# Nanobody substitutions against a WXG100 family protein

The target is a WXG100 family type VII secretion target from Lachnospiraceae.

Target sequence, possibly one domain of the protein: MAKKITVTTQSLRSKKSNLENKNQQLSNKISKLVEAEAKLNQQWDGEANDKFHAAFNADKAKMDKFHAAIQKYCTSLENIIKQYEKTEQANAQIASKRTYH

Starting nanobody, numbered sequentially along the chain: QVQLQESGGGLVQAGGSLRLSCVASGRTDDLLAMVWFRQAPGKERKFVAAIMGDRTAYAESVKGRFTISRDNAKNTVHLQMNSLKPEDTAVYYCHSIDWETQEDYWGKGTQVTVSS

Every structure and binding outcome here comes from computation, not experiment.

## CDR2, CDR1 and the target's helices

With threonine in place of the binder's Ala57, binding is expected to stay about level with the starting design, which remains the template. Alanine already rests against target Phe52. Threonine keeps that contact and reaches target Trp44, to no evident benefit.

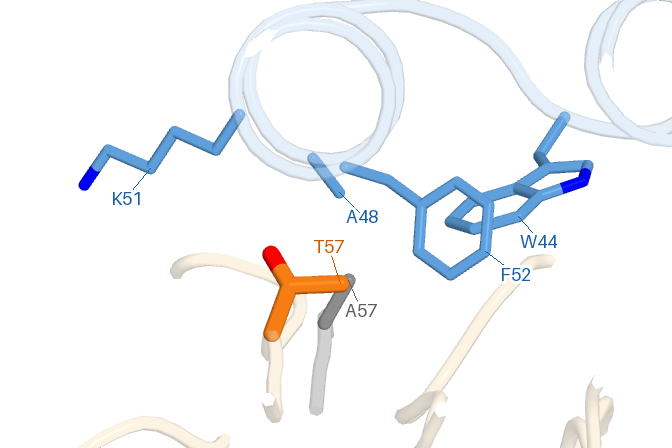
Threonine in place of Ala57 near target Trp44, Ala48, Lys51 and Phe52, with the old side chain gray, the new one orange and target residues blue. Each close-up shows one of several predicted models, with close polar atoms joined by dashes; the discussion ignores those that don't recur across predictions.

Tyrosine in place of Leu32, with leucine in place of Tyr58, gives a predicted tie with the template, which stays. Tyr32 extends leucine's contacts with target Ala36, Glu37 and Leu40 to Leu33 and Phe56, while position 58 loses its faint touch on target Ala48. Binder Asp104 also forms a salt bridge with target Lys39, yet the additions bring no net gain.

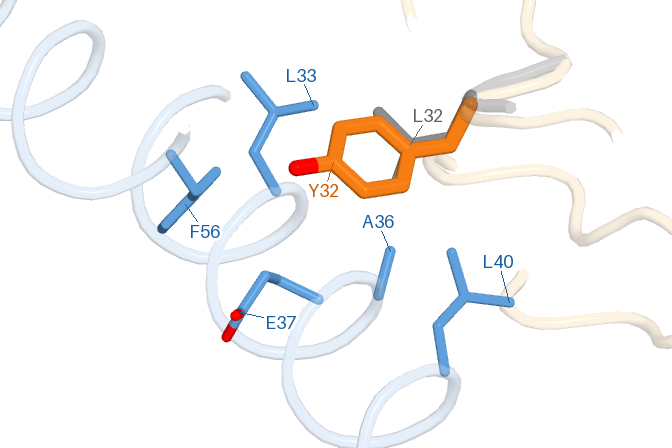
Tyrosine in place of Leu32, with target Leu33, Ala36, Glu37, Leu40 and Phe56.

## CDR3 around target Lys32

Given phenylalanine in place of Tyr58 and tyrosine in place of Trp99, the candidate is expected to surpass the template in binding, and it becomes the new template. Position 58 still only grazes target Ala48. The smaller ring at 99 stays against target Lys32 and Leu33 but leaves Lys29 in this pose. These contacts do not explain the gain, and neither substitution can be credited alone.

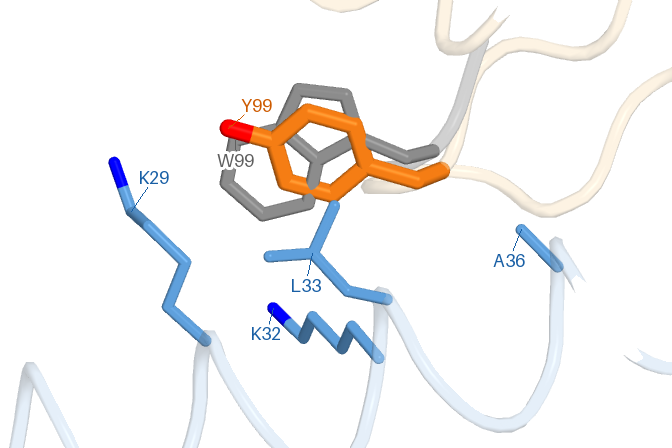
Tyrosine in place of Trp99, with target Lys29, Lys32, Leu33 and Ala36.

Our model estimates that histidine in place of Gln102 diminishes binding, so glutamine stays. Its flexible amide hydrogen-bonds to the target backbone at Lys32 and Ala36, whereas the rigid histidine ring misses Ala36's backbone. Binder Tyr99 also loses contact with target Lys32. These losses probably outweigh a salt bridge gained between binder Asp104 and target Lys39.

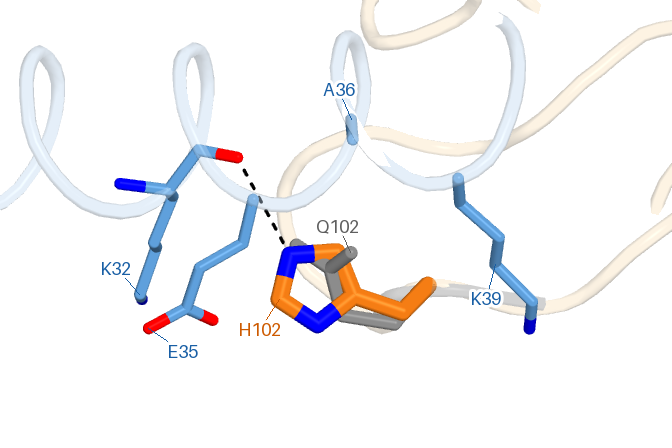
Histidine in place of Gln102, with target Lys32, Glu35, Ala36 and Lys39.

## CDR2 around target Asp59

With histidine in place of Arg55, binding is expected to increase, and this candidate becomes the template. Histidine keeps the contact with target Ala55 but gives up arginine's salt bridge to target Asp59. The contacts offer no clear explanation, though an exposed salt bridge can be worth little once the cost of shedding water and immobilizing a long side chain is paid.

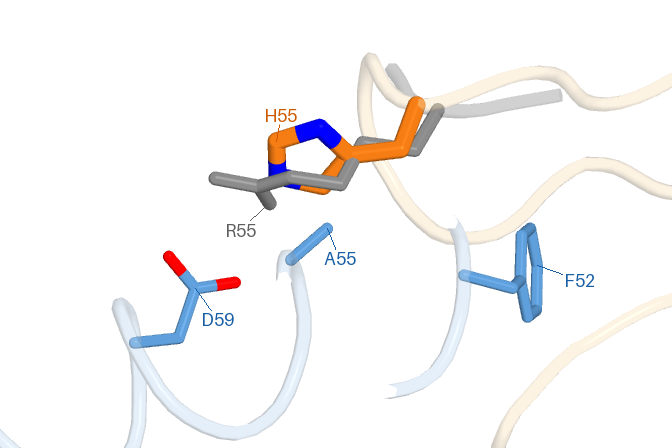
Histidine in place of Arg55, with target Phe52, Ala55 and Asp59.

For phenylalanine in place of Gly53, the predicted binding advantage goes to the candidate, which is carried forward. Glycine has no lasting target contact, and the new ring only brushes target Asp59. Binder Glu60 also no longer sits close to the like-charged target Glu47. A small shift in the loop or the pose may matter more than the ring's own contact.

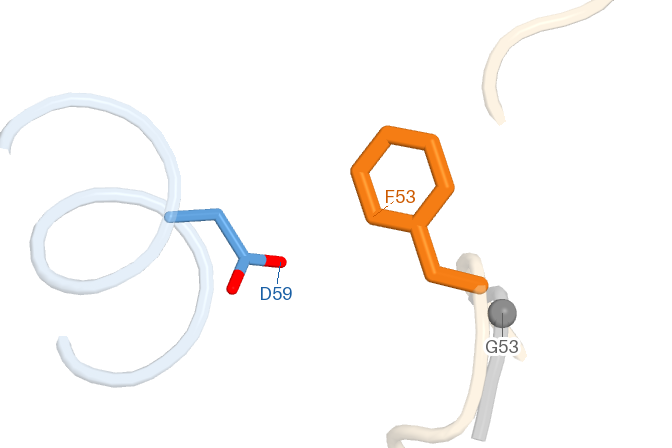
Phenylalanine in place of Gly53, with target Asp59.

Given glycine in place of Ala50 and leucine in place of Phe53, the candidate is expected to roughly equal the template in binding, and neither is kept. Leu53 settles against target Phe56 and Asp59, but Gly50 lacks the methyl group that met target Phe52. The framework contacts rearrange too, with binder Phe37 leaving target Gln43 and binder Phe47 leaving target Trp44. Gains and losses may simply cancel.

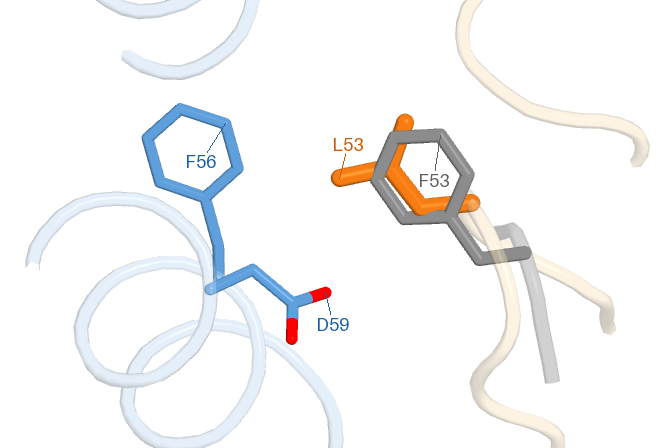
Leucine in place of Phe53, with target Phe56 and Asp59.

## CDR3 and the other binding loops

Our model estimates that arginine in place of Tyr99 weakens binding, so tyrosine stays. In the current template, the ring lies against target Lys29, Lys32 and Leu33, and arginine retains only Leu33. Binder Gln102 also loses its hydrogen bond to the backbone of target Ala36. A positive charge probably fits poorly beside these lysines, whose hydrocarbon stems can support an aromatic ring.

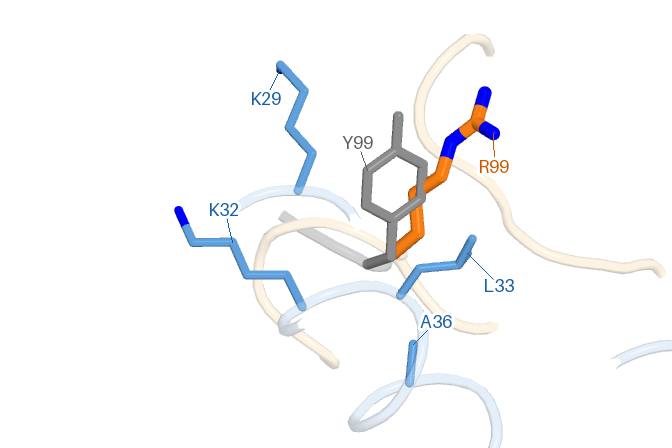
Arginine in place of Tyr99, with target Lys29, Lys32, Leu33 and Ala36.

With methionine in place of His55 and histidine in place of Tyr99, binding is expected to fall sharply, and the template stands. The candidate cannot be placed reliably on the target, so its contacts are unknown. Methionine cannot reproduce the hydrogen bond that His55 now makes to target Asp59, and histidine offers target Leu33 a smaller, more polar ring. Either could contribute.

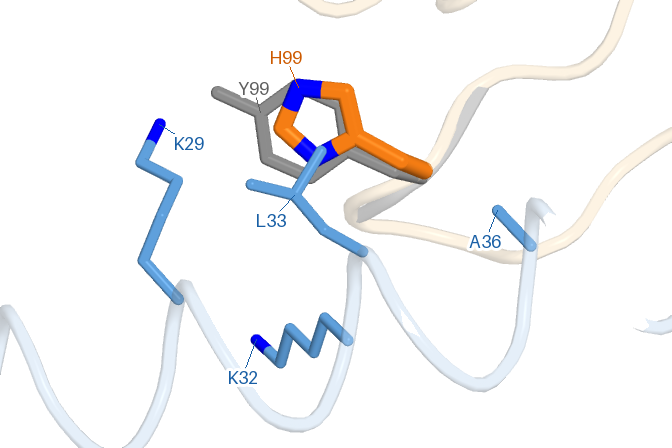
Histidine in place of Tyr99, with target Lys29, Lys32, Leu33 and Ala36.

For arginine in place of His55 together with leucine in place of Ile97, the template holds a large predicted advantage and is retained. Arginine restores the salt bridge with target Asp59 but comes close to the positive target Lys62. Leucine meets target Ala36, Lys39 and Leu40 as isoleucine does, while binder Leu32 loses target Glu37 and binder Val35 loses target Leu40. The result agrees with the earlier preference for histidine at 55, but leucine's different branching may share the blame.

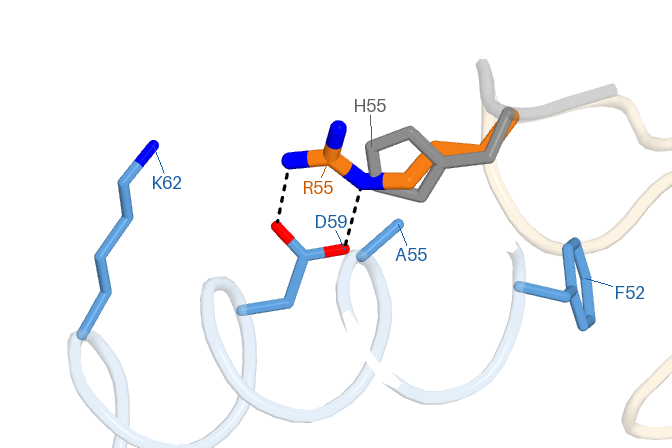
Arginine in place of His55, with target Phe52, Ala55, Asp59 and Lys62.

Given methionine in place of Leu32 and leucine in place of Tyr99, the candidate is expected to fall short of the template in binding and is set aside. Methionine adds contacts with target Leu33 and Phe56, and binder Asp30 pairs with target Lys29. Leu99, however, keeps Leu33 and loses both target lysines, as arginine did. That is a plausible cause, although the paired substitutions leave it unproven.

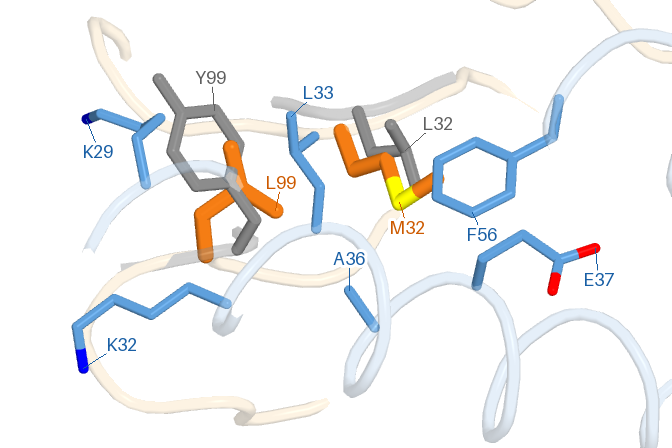
Methionine in place of Leu32 and leucine in place of Tyr99, with target Lys29, Lys32, Leu33, Ala36, Glu37 and Phe56.

## The CDR2 loop and the base of CDR3

Our model estimates that leucine in place of Met52 diminishes binding, so methionine stays. Both side chains lie against target Phe52 and Phe56, so the contacts alone do not separate them. An unbranched, flexible chain with a polarizable sulfur may fit these rings more closely.

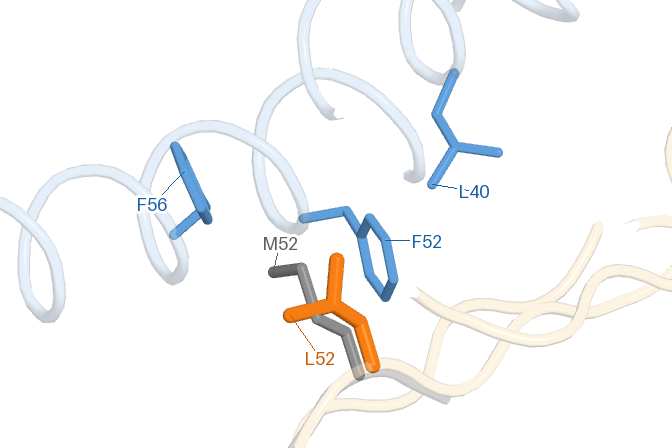
Leucine in place of Met52, with target Leu40, Phe52 and Phe56.

With histidine in place of Phe53, binding is expected to decrease, and the template is unchanged. Either ring only skims target Asp59, but binder His55 now loses its hydrogen bond to that residue, and binder Phe37 loses target Trp44. Since leucine was tolerated alongside Gly50, position 53 may prefer a sizable nonpolar group that supports the loop's placement.

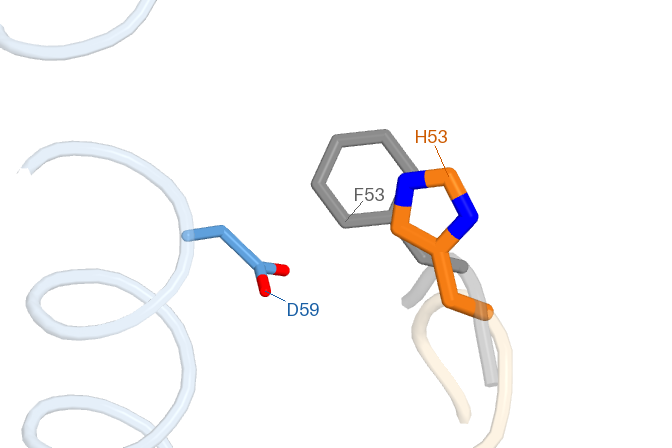
Histidine in place of Phe53, with target Asp59.

For tyrosine in place of Ile97, the predicted binding comparison heavily favors the template, so isoleucine stays. It nestles against target Ala36, Lys39 and Leu40, whereas the candidate yields no trustworthy bound structure. Tyrosine is probably too bulky for this space against the helix.

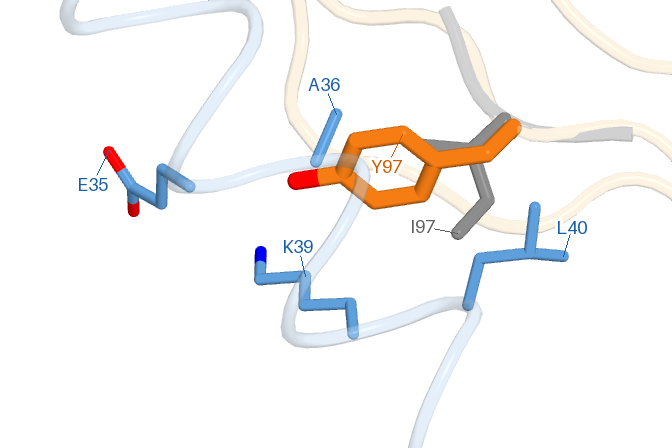
Tyrosine in place of Ile97, laid onto the template's pose, with target Glu35, Ala36, Lys39 and Leu40.

Given isoleucine in place of Thr56, the candidate is expected to bind about as well as the template, and threonine is retained. Both make only glancing contact with target Phe52, so the extra hydrophobic surface probably has little to act on.

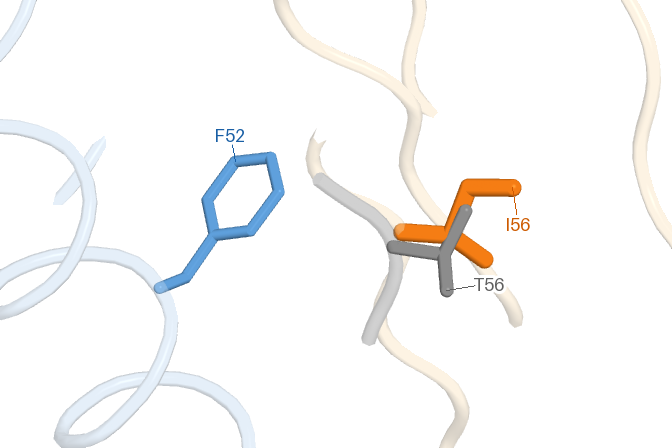
Isoleucine in place of Thr56, with target Phe52.

Our model estimates that threonine in place of Ala57, with tyrosine in place of Asp104, boosts binding, and the pair enters the template. Thr57 keeps target Phe52 and trades Ala48 for Lys51. Asp104 has no persistent contact in the outgoing template, but tyrosine lies against target Lys39 and Gln43, hydrogen-bonding to the backbone of the former and to Gln43. Tyr104 is the likelier contributor because Thr57 alone was neutral, although that was on a different template.

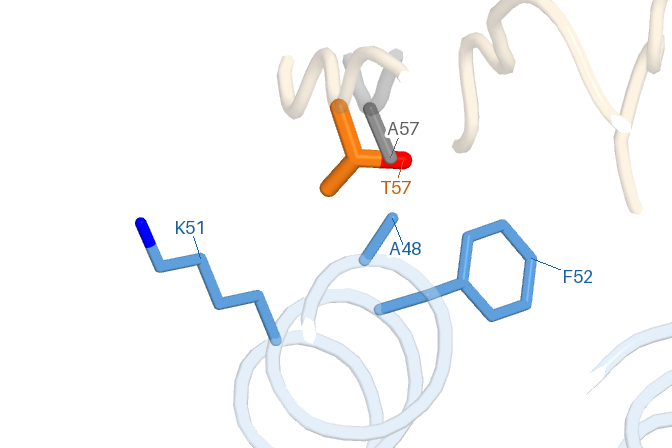
Threonine in place of Ala57, with target Ala48, Lys51 and Phe52.

With asparagine in place of Thr57 and aspartate in place of Glu100, binding is expected to decrease, so neither is adopted. Asparagine exchanges target Lys51 and Phe52 for Ala48 alone. The shorter aspartate keeps the salt bridge with target Lys32 but no longer lies along that residue. Lost nonpolar contact at either site could account for the drop.

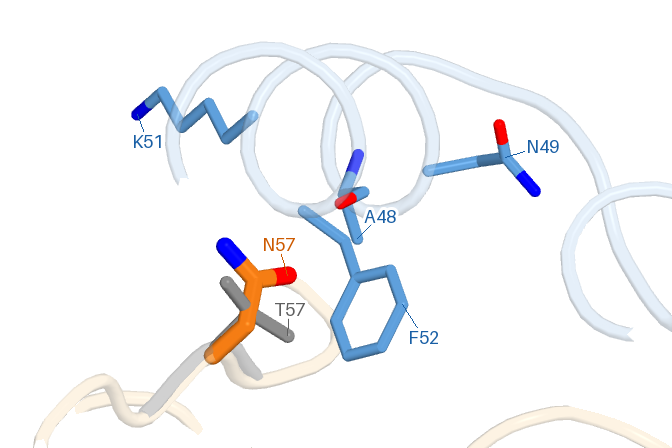
Asparagine in place of Thr57, with target Ala48, Asn49, Lys51 and Phe52.

For alanine in place of Ile97, the predicted advantage lies with the template, which stays. Alanine reaches target Leu40 but not Ala36 or Lys39, and binder Gln102 loses its hydrogen bond to the backbone of target Ala36. Binder Leu32 and Tyr104 pick up contact with target Leu40, apparently without making up for the missing bulk.

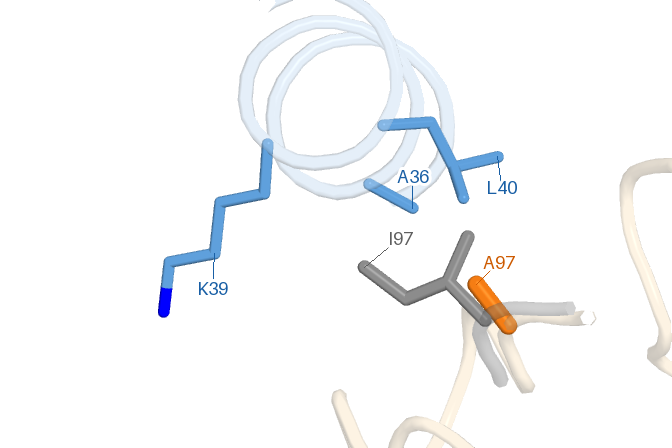
Alanine in place of Ile97, with target Ala36, Lys39 and Leu40.

## What the target asks of a binder

The best design carries Phe53, His55, Thr57, Phe58, Tyr99 and Tyr104. It is predicted to bind far better than the starting nanobody, with a confidently modelled interface.

Its sequence: QVQLQESGGGLVQAGGSLRLSCVASGRTDDLLAMVWFRQAPGKERKFVAAIMFDHTTFAESVKGRFTISRDNAKNTVHLQMNSLKPEDTAVYYCHSIDYETQEYYWGKGTQVTVSS

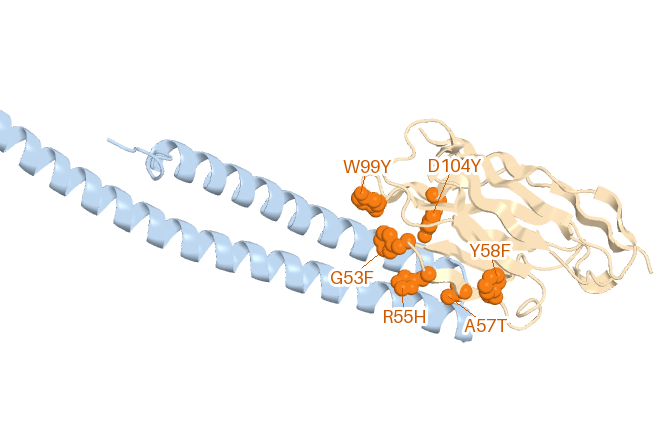
The final complex, with the target pale blue, the binder pale orange and side chains that differ from the start as orange spheres.

Along the target helix from Lys29 to Gln43, the predictions favor a closely fitted CDR3. Binder position 97 suits the medium, branched isoleucine, and tyrosine suits 99 beside target Lys32 and Leu33. Binder Glu100 supplies both reach and charge, Gln102 bonds to the target backbone, and Tyr104 combines a broad ring with hydrogen bonding at target Lys39 and Gln43.

Around target Trp44, binder Val35, Phe37 and Phe47 provide a hydrophobic surface, though none was varied. From target Phe52 to Asp59, the predictions favor flexible methionine at binder position 52, a sizable nonpolar side chain at 53, compact histidine at 55 and a small residue at 57.

The predictions argue against a large ring or a tiny side chain at 97, a positive charge at 99, leucine at 52, and histidine at 53 or 102. They also discourage adding contacts for their own sake: broader coverage from position 32 never comes with a gain, and the design scores better without the salt bridge from Arg55.